# Mutating a nanobody against a human DOMON domain

The target was the DOMON domain of human putative DBH-like monooxygenase protein 2. Its site consisted mostly of β-strands, with a few loop residues alongside.

Target sequence: NVIFLRWDFDLEAEIISFELQVRTAGWVGFGVTNRYTNVGSDLVVGGVLPNGNVYFSDQHLVEEDTLKEDGSQDAELLGLTEDAVYTTMHFSRPFRSCDPHDLDITSNTVRVLAAYG

Starting nanobody: DVQLVESGGGLVQAGGSLRLSCAASGFTFGKFVMYWGRQAPGKGREWVSGISSRGRFAAYASSVKGRFTISRDNAKNTLYLQMNNLKPEDTALYYCARKKKKGSADYLFGNFHWGQGTQVTVSS

Here is the predicted structure of the unmutated complex.
């Protein structure tokens, strides 16, 4: 078991939270999509820097293994931890996004992506 | 100007409880994710917990999960941290925090407004 995902939502605020736990000491990424290919998918990416600070940014996949930062950020980090085994990222985002690459979470079926390094 | 004022710290025996408060002013409190951090003697600042703007969702450092509860009262512009089953390793100066720029990709500690902190000391 490398990747664990949990979620919950707040209908009044129209936001959803995700908790992503990955067996890695590196960065983790998460996105939702309805595309056949992963290229062009919008991800939130987070990790713990060597100085102990955290980063968290909206990025997109330009190639199979290359990420590039987006200019907009609707997601907000609630917490990011790294222990000896796992990196755990807990964040929220709105159901509807201003980012054209983000999927509105009003559909019955979405695909999820998880990435790590 | 953003002001964050922590209170409720003190000396407590191991196994005890404290409730910290953070009074916020100078911004629309209910629009921001809020955080608690702490700094033990001789150590760097460490993240403890975060809570979404309406208080629906919360996250915790693994060392405090199950013992600490973050909450907020947006009508009173106040953030709380309920700390139960306290341990000597919880001894630290506790700070509440808000990001300086909403929507910034960068969560470096220098990009946060921090309060002056409230001291928590847990004796064995």
């Amino acid at each position: 078991n490398v990747i664990f995902l949990r979620w919950d939502f707040d209908l009044e605020a129209e936001i959803i939270s995700f908790e992503l736990q990955v067996r890695t000491a590196g960065w983790v990424g998460f996105g939702v999509t309805n595309r056949y290919t992963n290229v062009g998918s919008d991800l939130v990416v987070g990790g713990v820097l060597p100085n102990g600070n955290v980063y968290f940014s909206d990025q997109h996949l330009v190639e199979e293994d290359t990420l590039k930062e987006d200019g907009s950020q609707d997601a907000e980090l609630l917490g990011l931890t790294e222990d000896a085994v796992y990196t755990t990222m807990h964040f929220s985002r709105p159901f509807r996004s201003c980012d054209p690459h983000d999927l509105d979470i009003t559909s019955n079926t979405v695909r999820v992506l998880a990435a790590y390094g | 100007d953003v002001q964050l004022v922590e209170s409720g710290g003190g000396l407590v025996q191991a196994g005890g409880s404290l409730r910290l408060s953070c009074a916020a002013s100078g911004f629309t409190f209910g629009k921001f994710v809020m955080y608690w951090g702490r700094q033990a003697p001789g150590k760097g600042r460490e993240w403890v917990s975060g809570i979404s703007s309406r208080g629906r969702f919360a996250a915790y450092a693994s060392s405090v999960k199950g013992r600490f509860t973050i909450s907020r009262d947006n009508a009173k512009n106040t953030l709380y941290l309920q700390m139960n089953n306290l341990k000597p390793e919880d001894t630290a100066l506790y700070y509440c925090a808000r990001k300086k720029k909403k929507g910034s990709a960068d969560y470096l500690f220098g990009n946060f407004h921090w309060g002056q902190g409230t001291q928590v000391t847990v004796s064995s």

All structures and binding effects described here were predicted by computation, and none was measured. Residues are numbered sequentially along each chain, without an antibody numbering scheme.

In the starting model, the binder's CDR2 loop covered target Ile15, Ser17 and the acidic stretch from Asp8 to Glu12. CDR1 met target Glu76 to Leu78, and CDR3 lay along target Asn53 to Ser57. Each mutant was built from, and compared with, the current lead, meaning the best design so far.

## G50Y, R54S, A59I and K102N

Predicted binding with G50Y, R54S, A59I and K102N worsened greatly, and no reliable pose emerged. Binder Arg54 had formed salt bridges with target Asp10 and Glu12, while binder Gly50 and Ala59 lay by target Leu78. Lost charge pairing or crowding could have been responsible.

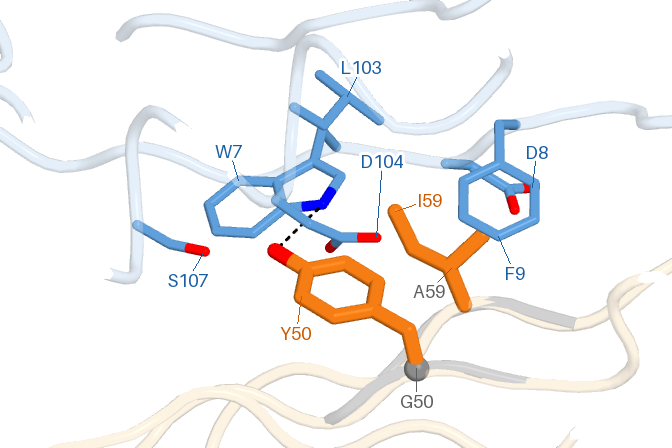
A59I and G50Y are shown with the old binder laid onto the new pose, old side chains in gray, new ones in orange, and target residues including Trp7, Asp8 and Phe9 in blue. Only one of the repeated predictions is pictured each time, with dashes for its possible hydrogen bonds; only those that persist from model to model count as bonds in the text.

## R56V, F57Q, A59Y and A105Y

Where R56V, F57Q, A59Y and A105Y were made, modelled affinity fell steeply, and the binder could not be placed with confidence. The mutant gave up binder Arg56's salt bridge to target Asp8 and the ring of binder Phe57, which had covered target Phe9 and Ile15. The individual effects could not be separated.

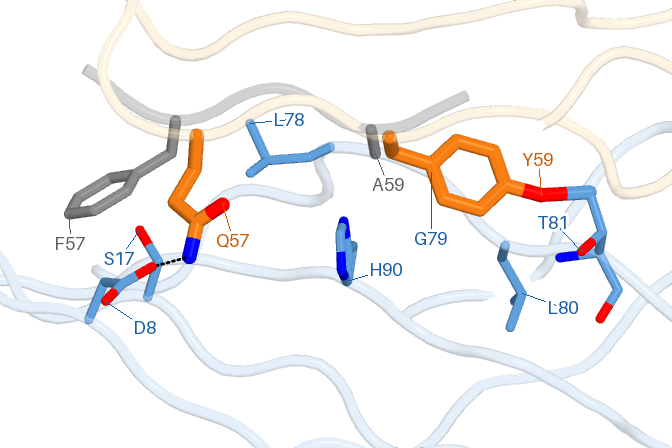
A59Y and F57Q appear with target residues including Asp8, Ser17, Leu78 and His90.

## A105P

The A105P mutant's predicted engagement with the target remained about steady. Proline in CDR3 rested on target Ser57, as alanine had. Nearby backbone hydrogen bonds formed with target Phe56 and Gln73, perhaps offsetting binder Tyr107's lost packing on target Val54 and Phe56. The lead was unchanged.

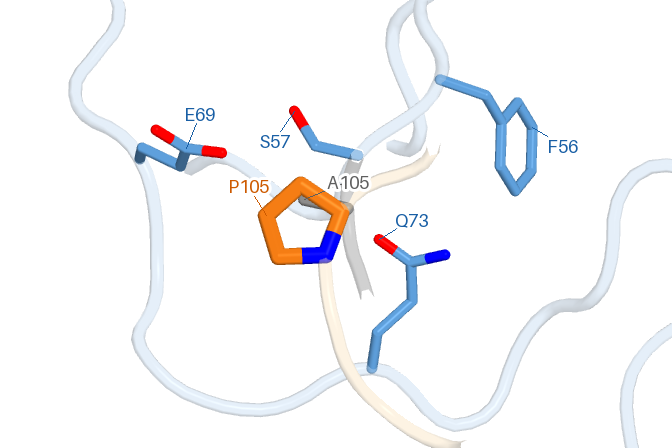
A105P is shown with target Phe56, Ser57, Glu69 and Gln73.

## V33N

The V33N mutant's affinity was estimated to be lower than that of the current lead. In CDR1, Val33 had pressed against target Glu76 and Leu78, whereas the mutant's pose was uncertain. A polar amide probably suited the leucine surface less well than valine's methyl groups.

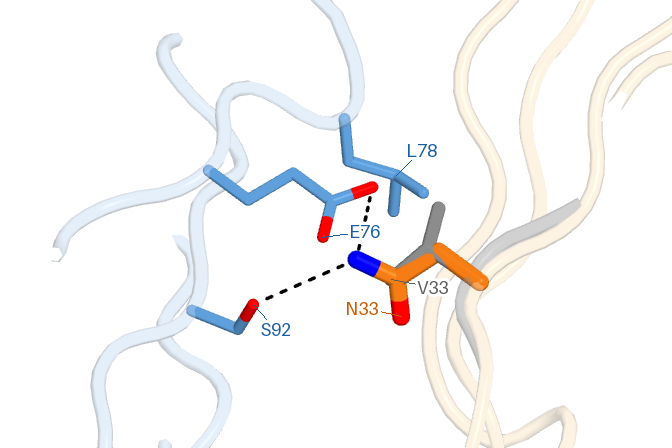
V33N appears with target Glu76, Leu78 and Ser92, the old binder overlaid on the new pose.

## S52N and A105P

S52N with A105P was expected to weaken binding, and gave no dependable pose. Binder Ser52, in CDR2, had only grazed target Leu78. Since A105P alone had been neutral, suspicion fell on S52N or the pairing, although the contacts offered no explanation.

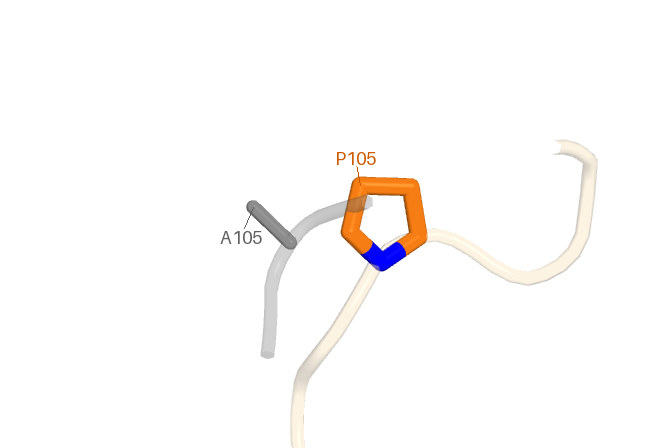
A105P is shown with the old binder overlaid on the new pose and no target residue near enough to draw.

## A59M

Computed binding with A59M worsened. Binder Ala59 had fitted against target Leu78 and His90, and methionine left the placement unresolved. The longer side chain probably lacked room there.

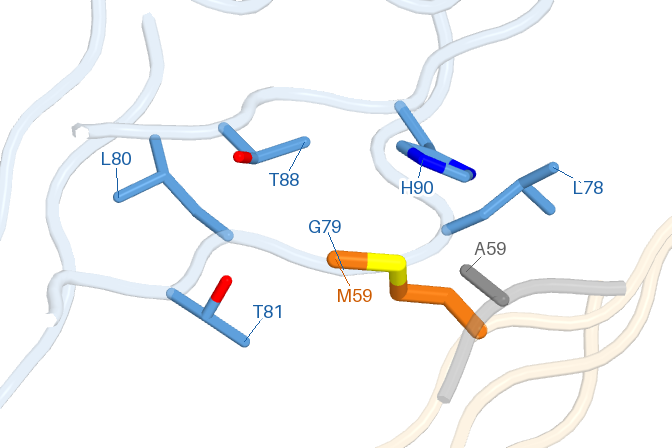
A59M appears with target residues including Leu78, Thr81 and His90.

## Y107K

Where Y107K was made, predicted affinity was roughly preserved. Binder Tyr107 had lain against target Val54, Phe56 and Leu77, while lysine merely brushed Val54. A new salt bridge from binder Lys99 to target Glu76 may have compensated. The mutation was not kept.

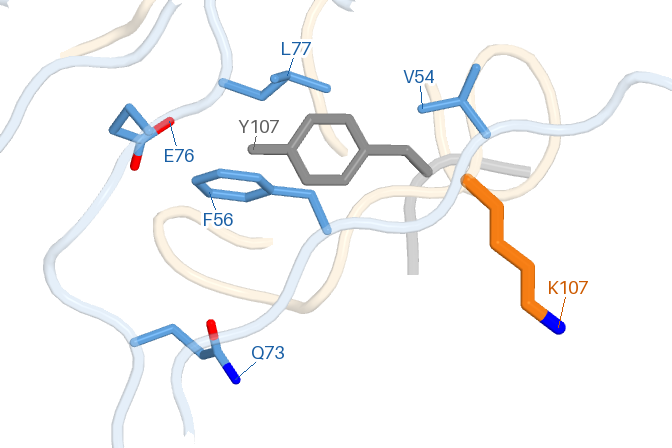
Y107K is shown with target Val54, Phe56, Gln73, Glu76 and Leu77.

## R54S and F57T

The R54S and F57T mutant's modelled engagement faded sharply, leaving no trustworthy pose. CDR2 lost both Arg54, which had paired with the target's acidic stretch, and the broad ring of Phe57. Small polar side chains could probably reproduce neither interaction, but which loss mattered more was unclear.

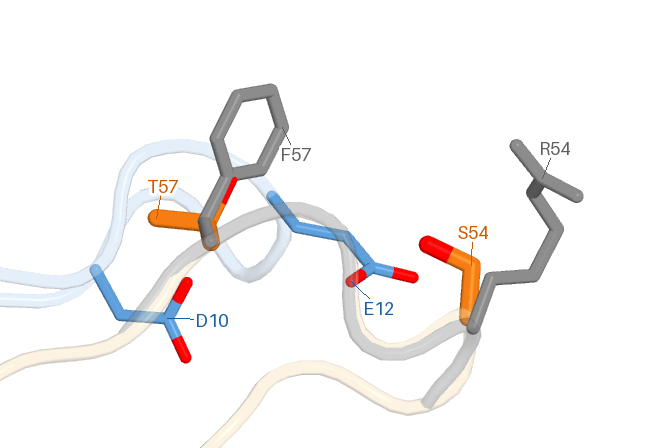
F57T and R54S appear with target Asp10 and Glu12, the old binder overlaid on the new pose.

## A105F, Y107V, L108N and F109T

With A105F, Y107V, L108N and F109T, affinity was estimated to be close to that of the current lead, which stayed in place. Binder positions 107 to 109 largely let go of the target, but binder Phe105 now covered target Val54 and Leu77 and made a backbone hydrogen bond with target Phe56. One aromatic residue seemed to stand in for another.

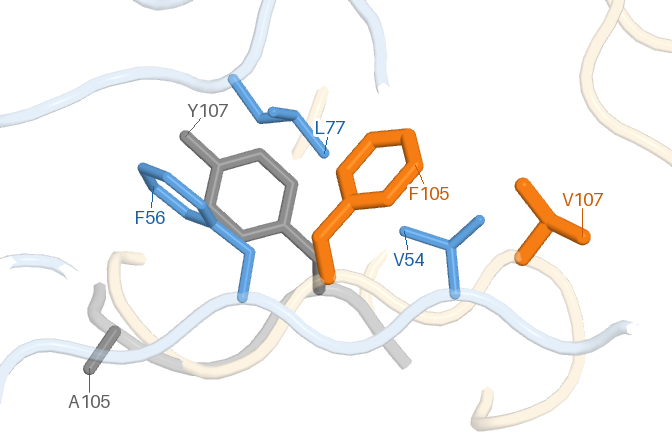
A105F and Y107V are shown with target Val54, Phe56 and Leu77, the old binder overlaid on the new pose.

## S52N and L108G

S52N with L108G was expected to improve binding, and this mutant became the current lead. Binder Asn52 grazed target Leu78 as serine had, while binder Gly108 replaced leucine's packing on target Asn53 with faint contact. Framework Trp47 also left target Gly79 and Thr81. These contacts did not explain the gain, though glycine may have let CDR3 settle more comfortably.

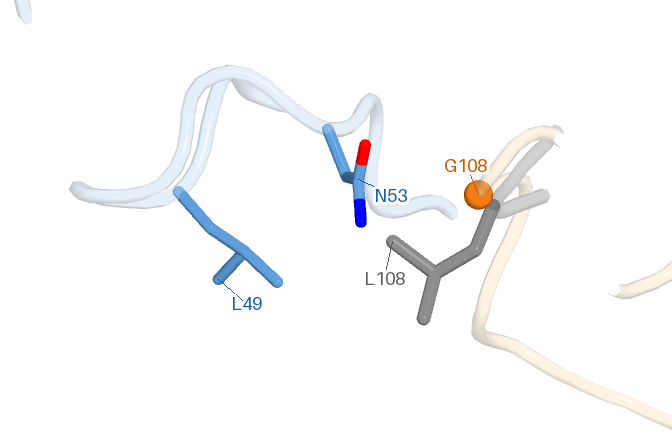
L108G appears with target Leu49 and Asn53.

## K99L, K101E, G103N and A105P

Predicted binding with K99L, K101E, G103N and A105P improved, and all four CDR3 mutations were carried forward. Binder positions 99 and 101 had no stable target contact before or after, and position 103 still only skimmed target Gln73. Binder Pro105 retained the contact with target Tyr55 and backbone bond to target Phe56 that alanine had made in the preceding lead.

Elsewhere, binder Trp47 regained its packing, binder Ser53 gained a backbone hydrogen bond to target Glu76, and binder Arg54 lost its salt bridges. The benefit may therefore have been indirect. S52N and A105P, unfavorable together earlier, were accommodated in this background.

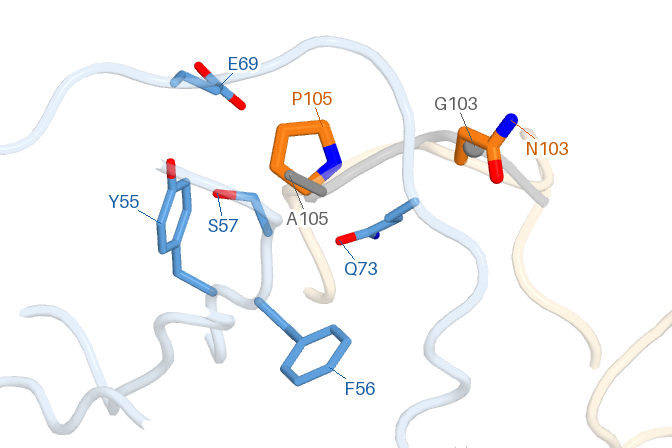
A105P and G103N are shown with target Tyr55, Phe56, Ser57, Glu69 and Gln73.

## K31D, R54S, N103G and F112L

Where K31D, R54S, N103G and F112L were made, computed affinity dropped. Binder Gly103 gained a backbone hydrogen bond to target Gln73, but binder Ser53 lost its bond to target Glu76. Asp31 in CDR1 also brought a negative charge near that glutamate, a possible source of repulsion. Binder positions 54 and 112 made little or no contact in either model.

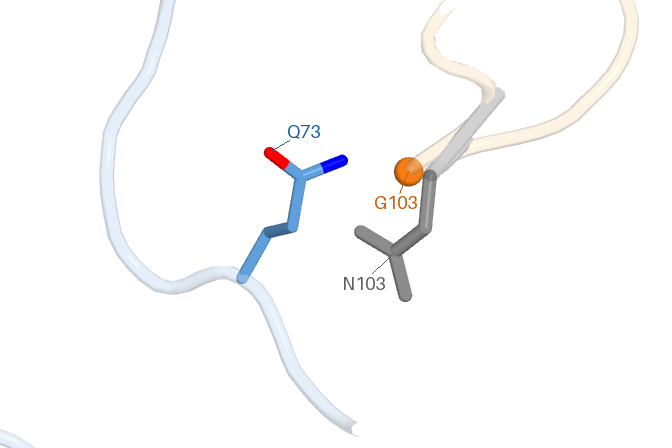
N103G appears with target Gln73.

## R54A

The R54A mutant's predicted engagement intensified slightly, making it the current lead. By now binder Arg54 only brushed target Ala13 and Ile15, and alanine kept a light touch on the latter. Trimming a long, flexible side chain that no longer formed salt bridges probably sacrificed little.

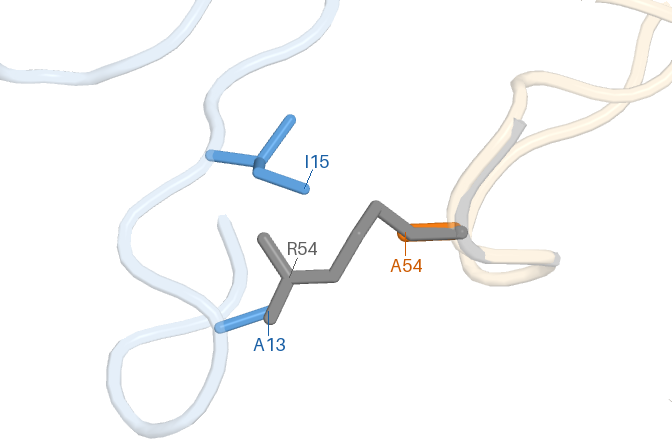
R54A is shown with target Ala13 and Ile15.

## R56S

The R56S mutant's affinity was estimated to be far lower than that of the current lead. In the lead, binder Arg56 held the salt bridges to target Asp10 and Glu12 and leaned on target Ala13. With serine, no convincing pose remained, suggesting that this acidic patch needed a long, positively charged partner.

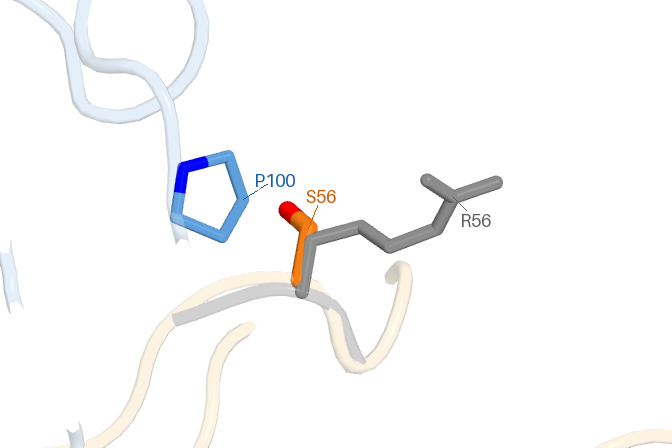
R56S appears with target Pro100, the old binder overlaid on the new pose.

## K31S and F32Y

K31S with F32Y was expected to weaken binding greatly, and the binder's placement became uncertain. In CDR1, Lys31 had scarcely reached target Glu76, and Phe32 had made no lasting target contact. Direct contacts did not account for the loss, though altered charge or loop shape might have.

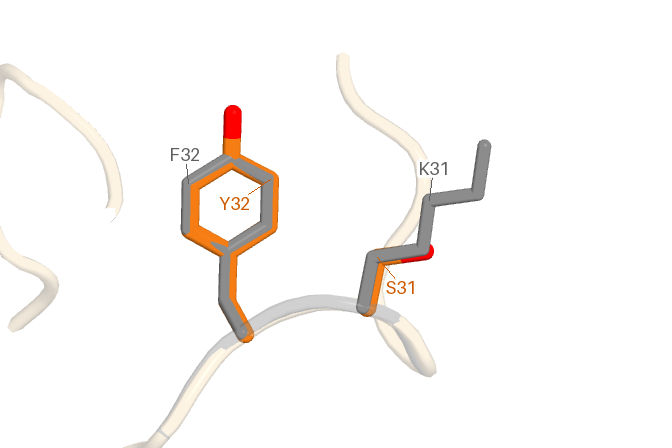
K31S and F32Y are shown with the old binder overlaid on the new pose and no target residue within drawing range.

## I51M, F57Q, A58H and Y107V

Modelled binding with I51M, F57Q, A58H and Y107V worsened greatly. Binder Phe57 had spanned target Asp8 to Asp10 and Ile15 to Ser17, whereas glutamine only touched Ile15 and hydrogen-bonded to Ser17. Binder Ser53 also lost its bonds to target Glu76. Binder Val107 preserved tyrosine's contacts, and positions 51 and 58 stayed marginal. The missing ring at position 57 was thus a plausible cause, although it was never tested alone.

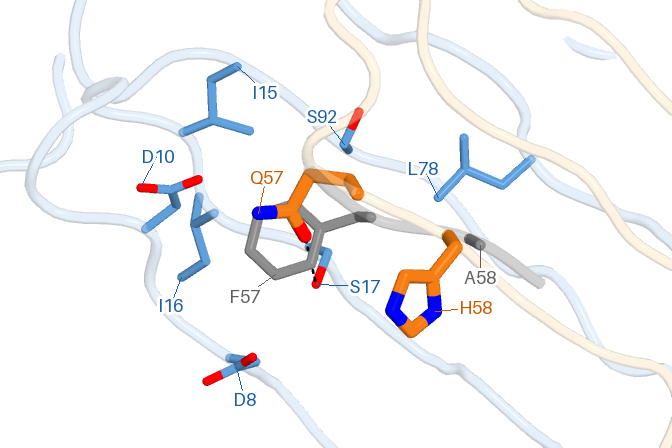
F57Q and A58H appear with target residues including Asp8, Asp10, Ile15, Ser17 and Leu78.

## The final design and the target's preferences

The best design was the lead obtained with R54A, which also carried S52N, K99L, K101E, G103N, A105P and L108G. It was predicted to bind far better than the starting nanobody, with moderate confidence in its interface.

Final nanobody: DVQLVESGGGLVQAGGSLRLSCAASGFTFGKFVMYWGRQAPGKGREWVSGINSAGRFAAYASSVKGRFTISRDNAKNTLYLQMNNLKPEDTALYYCARLKEKNSPDYGFGNFHWGQGTQVTVSS

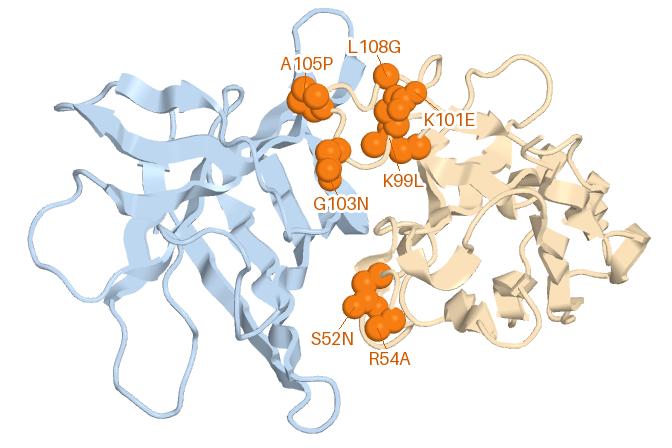
The whole final complex is shown with the target in pale blue, the binder in pale orange, and side chains that differ from the start as orange spheres.

The predictions favored a CDR2 with positively charged Arg56 against target Asp10 and Glu12, aromatic Phe57 across target Phe9 and Ile15, and small Ala59 beside target Leu78 and His90. Along target Glu76 to Thr81, binder Val33 and Trp47 supplied packing, while binder Tyr35 and Ser53 supplied hydrogen bonds. CDR3 tolerated more varied side chains. In the final model, its Pro105 and Tyr107 paired backbones with target Phe56 and Val54, respectively, and the tyrosine covered the hydrophobic surface extending to target Leu77.

The predictions disfavored removing the arginine at binder position 56, lengthening position 59 or making position 33 polar. On the weaker evidence of combined mutations, they also favored leaving binder Phe57, Lys31 and Phe32 intact.